Scientist: The starting design is an antibody Fv against a conserved protein from Sulfolobus acidocaldarius.

The target: MSIDKDFLLIQDMILAKTSIEKALLHVNSRNEKTVYSWVQRELSGFFRKYSKNKDLANDIIKIQECISKEDYICLKQQLLSTKKKIEDQIDLLYKSMYRRAS

The Fv: VH: EVQLVQSGAEVKKPGESLKISCKGSGYSLTDYFIGWVRQMPGEGLEWLGIILFNTGETKYSPSFQGQVTISVDKSINTAYLHWSSLKASDTAMYFCARDILYPLAPSSSKDWTAPWGQGTLVTVSS VL: EIQMTQSPSTLSASVGDRVTITCRASQSIVDQLAWYQQKPGKAPKLLIYKTSTLESGVPSRFSASGSGTEFTLTISGLQPDDFATYYCQQYFSLPRAFGQGTKVEIK

Numbering is sequential along each chain. How does it sit?

Colleague: Everything I say about structure and binding is computed, not measured. The Fv lies across a helical surface. VH Phe33, Leu52, Leu101 and Tyr102 cover a patch including target Phe7, Tyr94, Met97 and Tyr98, while VL Val30 and Phe92 meet Ile14 and Leu15. VH Glu57 and Lys59 form salt bridges with target Arg100 and Asp4.

Scientist: Can VH D31M with VL V30R be regarded as beneficial?

Colleague: No, it is predicted to be very detrimental, with no reliable placement. Asp31 makes a backbone hydrogen bond to target Tyr98, and Val30 touches Ile14, Leu15 and Thr18. A long, charged arginine may suit that largely nonpolar spot poorly.

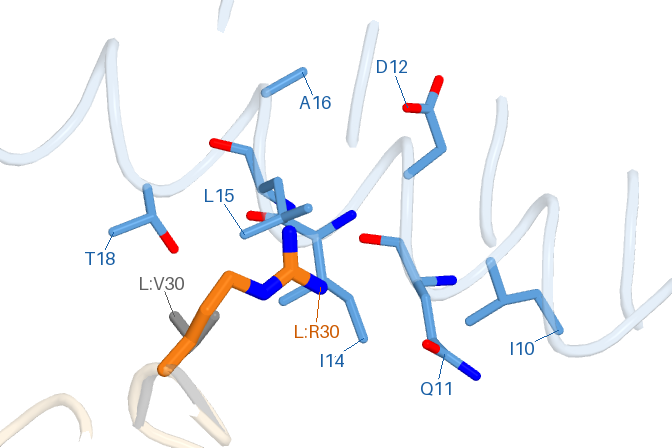
VL V30R overlaid near target Ile14, Leu15 and Thr18, with the old side chain gray, the new orange and the target blue. Each close-up shows one of several predicted models, with close polar atoms joined by dashes; a bond that most other predictions lack is treated as absent in the text.

Scientist: Does the Fv bind better with VH Y32F and VL S93N?

Colleague: No, worse in the prediction. Old and new residues alike only graze target Tyr98 and Gln11, respectively. VL Val30 loses Leu15, but the contacts explain little.

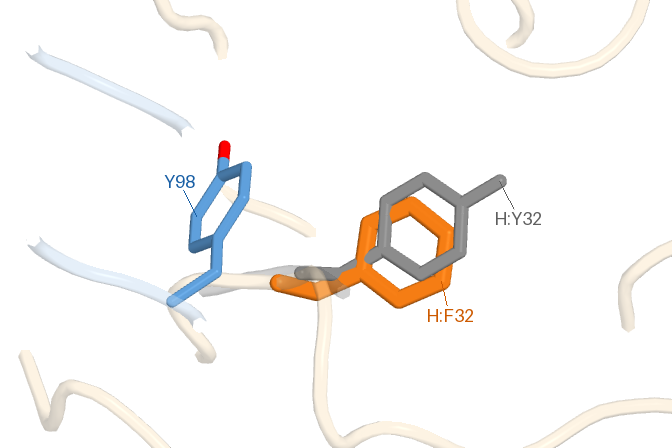
VH Y32F beside target Tyr98.

Scientist: I'm tempted to drop VL V30A/F92L. Would I miss a better binder?

Colleague: Yes, keep it; it is predicted to bind better and becomes the template. Ala30 retains only target Thr18, Leu92 keeps Gln11, Ile14 and Leu15, and VL Leu94 gains Ile3. Smaller side chains may let the helix settle more comfortably.

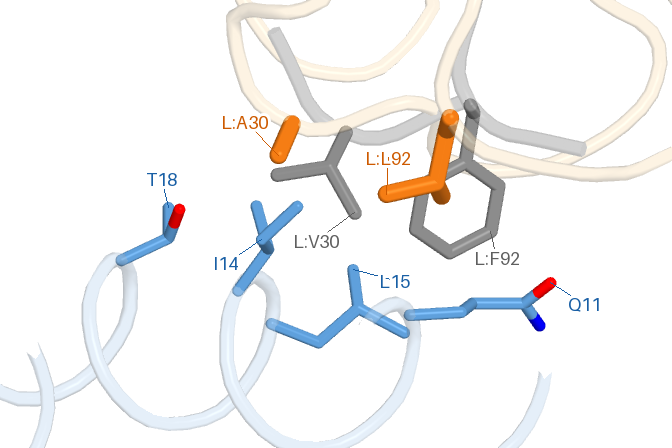
VL V30A/F92L with target Gln11, Ile14, Leu15 and Thr18.

Scientist: Is VH T55Y with VL A30G/L94T likely to hurt?

Colleague: Yes, it likely hurts badly, and no convincing complex emerges. In the template, Thr55 touches target Ala101, Ala30 touches Thr18, and Leu94 meets Ile3 and Phe7. Tyrosine might crowd the helix end, but I can't separate the swaps.

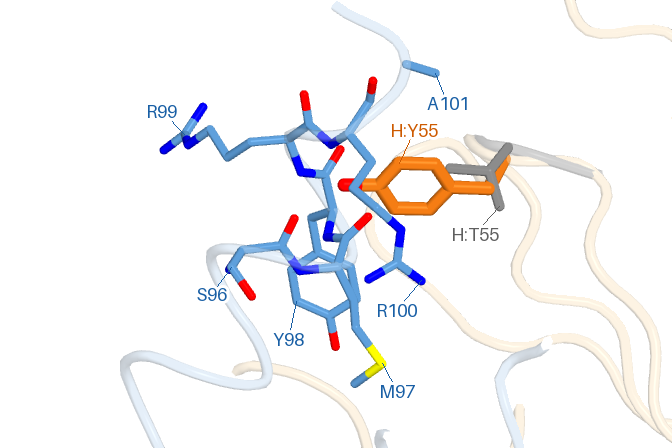
VH T55Y overlaid near target Arg100 and Ala101.

Scientist: Would VH F33N/K59R/Y102M benefit engagement?

Colleague: No, the predicted harm is large, and the pose becomes uncertain. Phe33 covers target Ile3, Phe7, Met97 and Tyr98, a greasy patch probably ill suited to asparagine. The swaps also alter Lys59, which pairs with Asp4, and Tyr102, which hydrogen-bonds to Lys17.

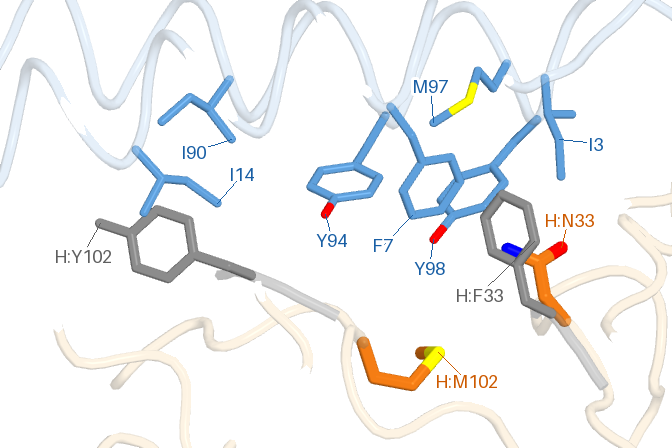
VH F33N/Y102M overlaid near target Phe7, Tyr94 and Met97.

Scientist: Is binding better with VH T55N and VL S93T?

Colleague: No, it is modelled as worse. Asn55 still touches target Ala101, and Thr93 leans more on Gln11. However, VH Phe33 loses Tyr98, and VH Tyr102 loses Ile14 and its Lys17 hydrogen bond, suggesting a small shift in seating.

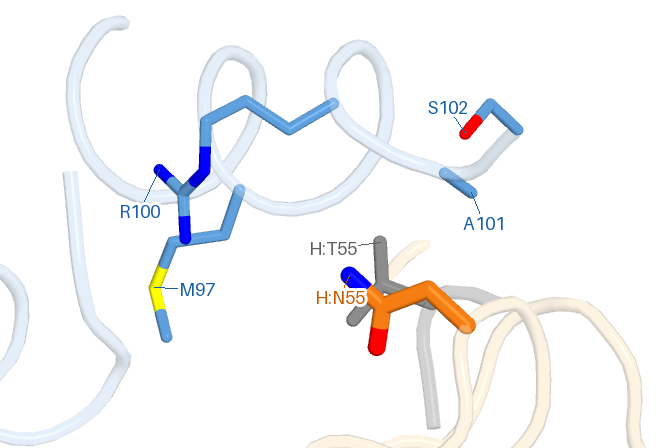
VH T55N near target Arg100 and Ala101.

Scientist: Would dropping VH Y102F with VL A30S/E55W/S93T cost me a better binder?

Colleague: No, drop it; predicted binding declines sharply. Ser30 adds a hydrogen bond to target Thr18, Trp55 stays off the target, and Thr93 skims Gln11. Phe102 holds none of tyrosine's contacts, and that disengagement may matter most.

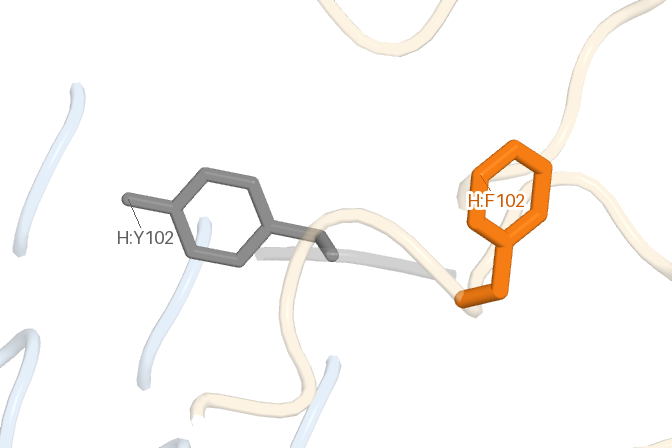
VH Y102F, with no target residue close enough to draw.

Scientist: Could VH L52F/N54L/Y102M with VL L92I hurt the interaction?

Colleague: Yes, severely, by prediction. The template has Leu52 on target Met97 and Tyr98, Asn54 bonded to Tyr98's backbone, Tyr102 by Lys17 and Leu92 on Ile14. Extra bulk in CDR-H2 could interfere, but without a trustworthy pose, no swap can be singled out.

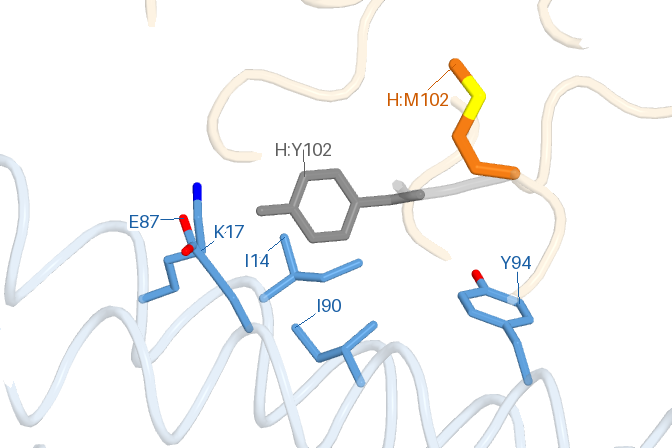
VH Y102M overlaid near target Ile14, Lys17 and Tyr94.

Scientist: Can VH L52T/Y102W be considered beneficial?

Colleague: No, it is computed to be detrimental. Thr52 gives up target Met97 and Tyr98 and merely brushes Ile3. Trp102 rests on Tyr94, without tyrosine's hydrogen bonds or its reach to Ile14 and Ile90. The larger ring apparently fits less well.

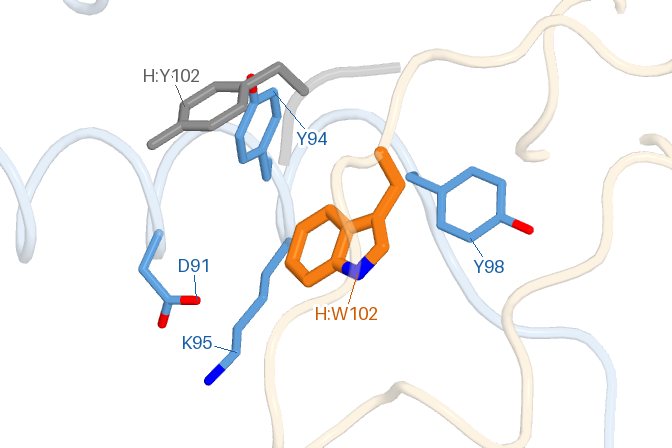
VH Y102W near target Tyr94 and Tyr98.

Scientist: Does it bind better with VH L52D/E57D and VL L94Y?

Colleague: No, far worse in the model, with no dependable pose. Asp52 would put charge against target Met97 and Tyr98, and Asp57 may be too short to reach Arg100. Tyr94 adds bulk where leucine meets Ile3 and Phe7.

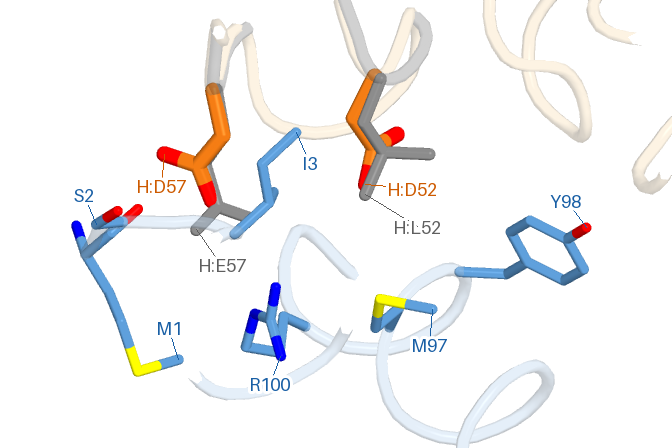
VH L52D/E57D overlaid near target Met97, Tyr98 and Arg100.

Scientist: If I drop VH L101G with VL L92I/S93G, do I miss a better binder?

Colleague: Yes, keep it; predicted binding improves, making this the template. Gly101 trades leucine's packing on target Phe7, Tyr94 and Tyr98 for a backbone hydrogen bond to Tyr94. Ile92 preserves its predecessor's contacts, and Gly93 hardly meets Gln11. VH Tyr102 leaves Ile14 and Lys17, so glycine may let CDR-H3 rearrange.

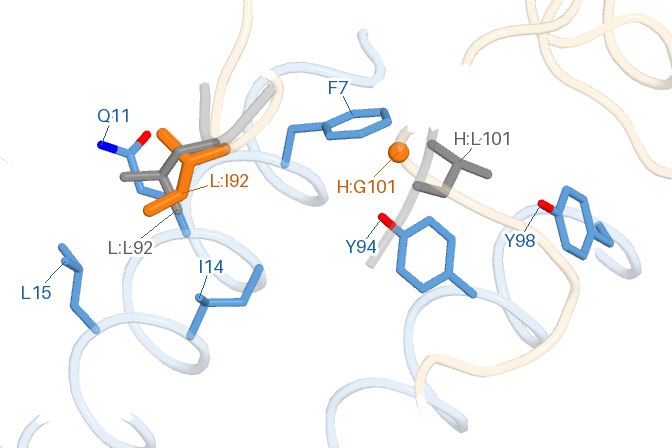
VH L101G and VL L92I with target Phe7, Ile14 and Tyr94.

Scientist: Is VH F33L with VL E55Q likely to hurt?

Colleague: No, the interaction probably stays the same, as does the template. Leu33 keeps target Phe7 and Tyr98 but loses Met97 and Ile3, the latter picked up by VH Leu52. VL position 55 remains out of contact. A ring at 33 seems dispensable.

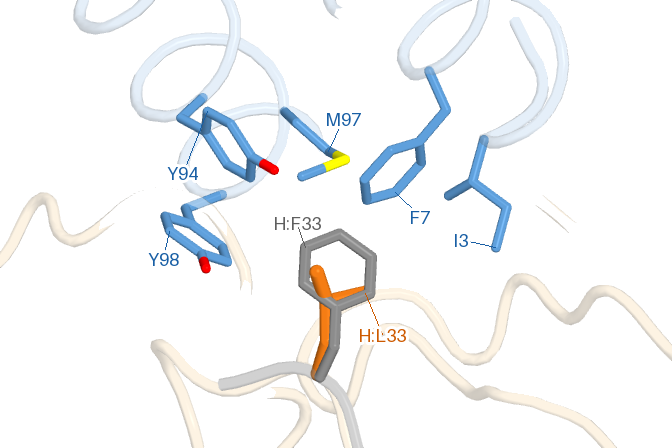
VH F33L with target Ile3, Phe7, Met97 and Tyr98.

Scientist: Is VH Y102E with VL G93P/L94F beneficial?

Colleague: No, it is predicted to be highly detrimental, leaving the placement unresolved. Tyr102 now lies against target Tyr94 and Tyr98, where burying a charge could be costly. Proline also restricts CDR-L3, and Phe94 enlarges the residue facing Ile3 and Phe7.

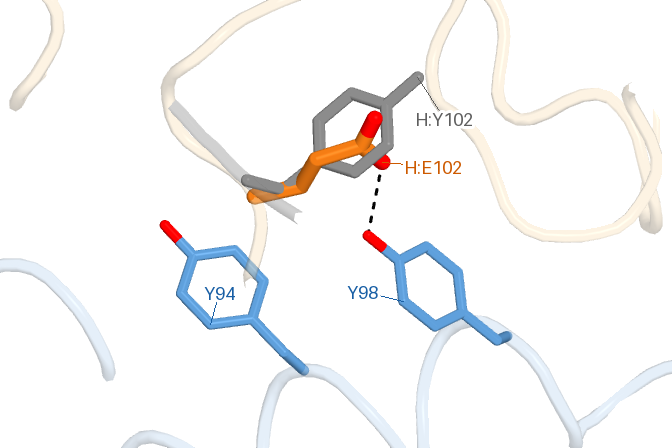
VH Y102E near target Tyr94 and Tyr98.

Scientist: Does VH D31A/N54G/Y102I with VL L94T bind better?

Colleague: Yes, better in the prediction, so it becomes the template. Ile102 contacts target Phe7, Ile10, Tyr94 and Met97, plausibly filling a hydrophobic hollow that tyrosine missed. Ala31 settles on Tyr98, Gly54 gives up a hydrogen bond, and Thr94 keeps Phe7 but not Ile3. VH Leu52 moves from Met97 and Tyr98 to Ala101. The swaps share the credit.

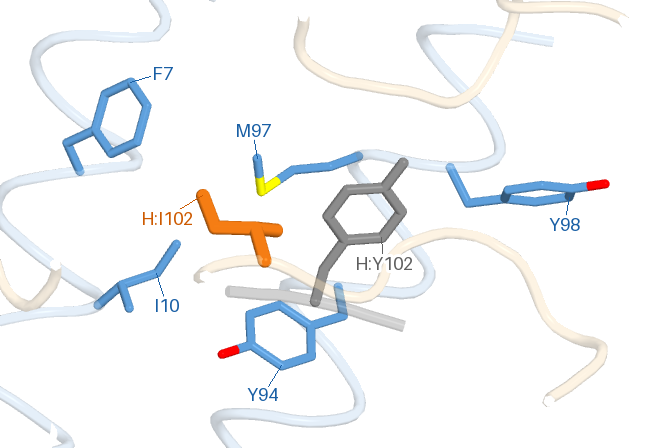
VH Y102I with target Phe7, Ile10, Tyr94 and Met97.

Scientist: I'm inclined to drop VH L104I/P106I with VL S28T. Would I miss anything?

Colleague: No, drop it; expected binding declines. Ile104 keeps target Met97 and Tyr98 but loses Tyr94, and Ile106 loses proline's contact with Tyr98. VL position 28 grazes Leu15 either way. CDR-H3's shape probably matters alongside its hydrophobicity.

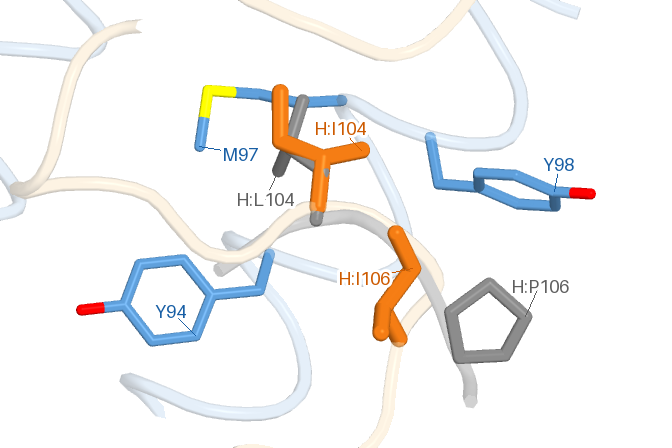
VH L104I/P106I near target Tyr94, Met97 and Tyr98.

Scientist: Might VH F33M/P106L with VL G93Y hurt?

Colleague: Yes, it likely hurts a great deal. Met33 exchanges target Ile3 for Tyr98, and Tyr93 presses on Gln11. Leu106 lets go of Tyr98, and VH Ile102 loses Phe7. Other contacts form around Tyr98, so the size of the decline is hard to explain.

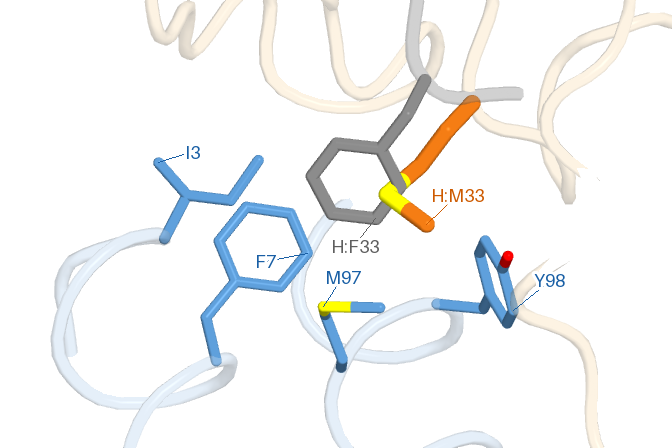
VH F33M with target Ile3, Phe7, Met97 and Tyr98.

Scientist: Which design comes out best?

Colleague: The one carrying VH D31A/N54G/L101G/Y102I and VL V30A/F92I/S93G/L94T. It is predicted to bind far better than the start, with a confidently modelled interface.

Its sequences: VH: EVQLVQSGAEVKKPGESLKISCKGSGYSLTAYFIGWVRQMPGEGLEWLGIILFGTGETKYSPSFQGQVTISVDKSINTAYLHWSSLKASDTAMYFCARDIGIPLAPSSSKDWTAPWGQGTLVTVSS VL: EIQMTQSPSTLSASVGDRVTITCRASQSIADQLAWYQQKPGKAPKLLIYKTSTLESGVPSRFSASGSGTEFTLTISGLQPDDFATYYCQQYIGTPRAFGQGTKVEIK

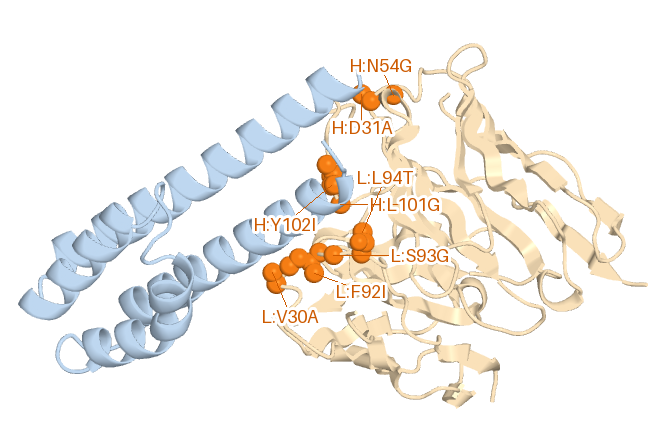
The final complex, target pale blue and binder pale orange, with side chains that differ from the start as orange spheres.

Scientist: What does this target want from a binder?

Colleague: The predictions favor close nonpolar packing on target Phe7, Ile10, Tyr94, Met97 and Tyr98. That means isoleucine at VH 102, supported by Leu104 and Pro106, phenylalanine or leucine at VH 33, and leucine at VH 52. An aliphatic residue at VL 92 covers Ile14 and Leu15, while VH Glu57 and Lys59 supply salt bridges at the rim. Small residues suit VH 31, 54 and 101 and VL 30 and 93.

They disfavor charge against the nonpolar patches, extra bulk at VL 30, 93 and 94, and replacing VH Pro106. Since every design combines swaps, these preferences for single positions remain inferences.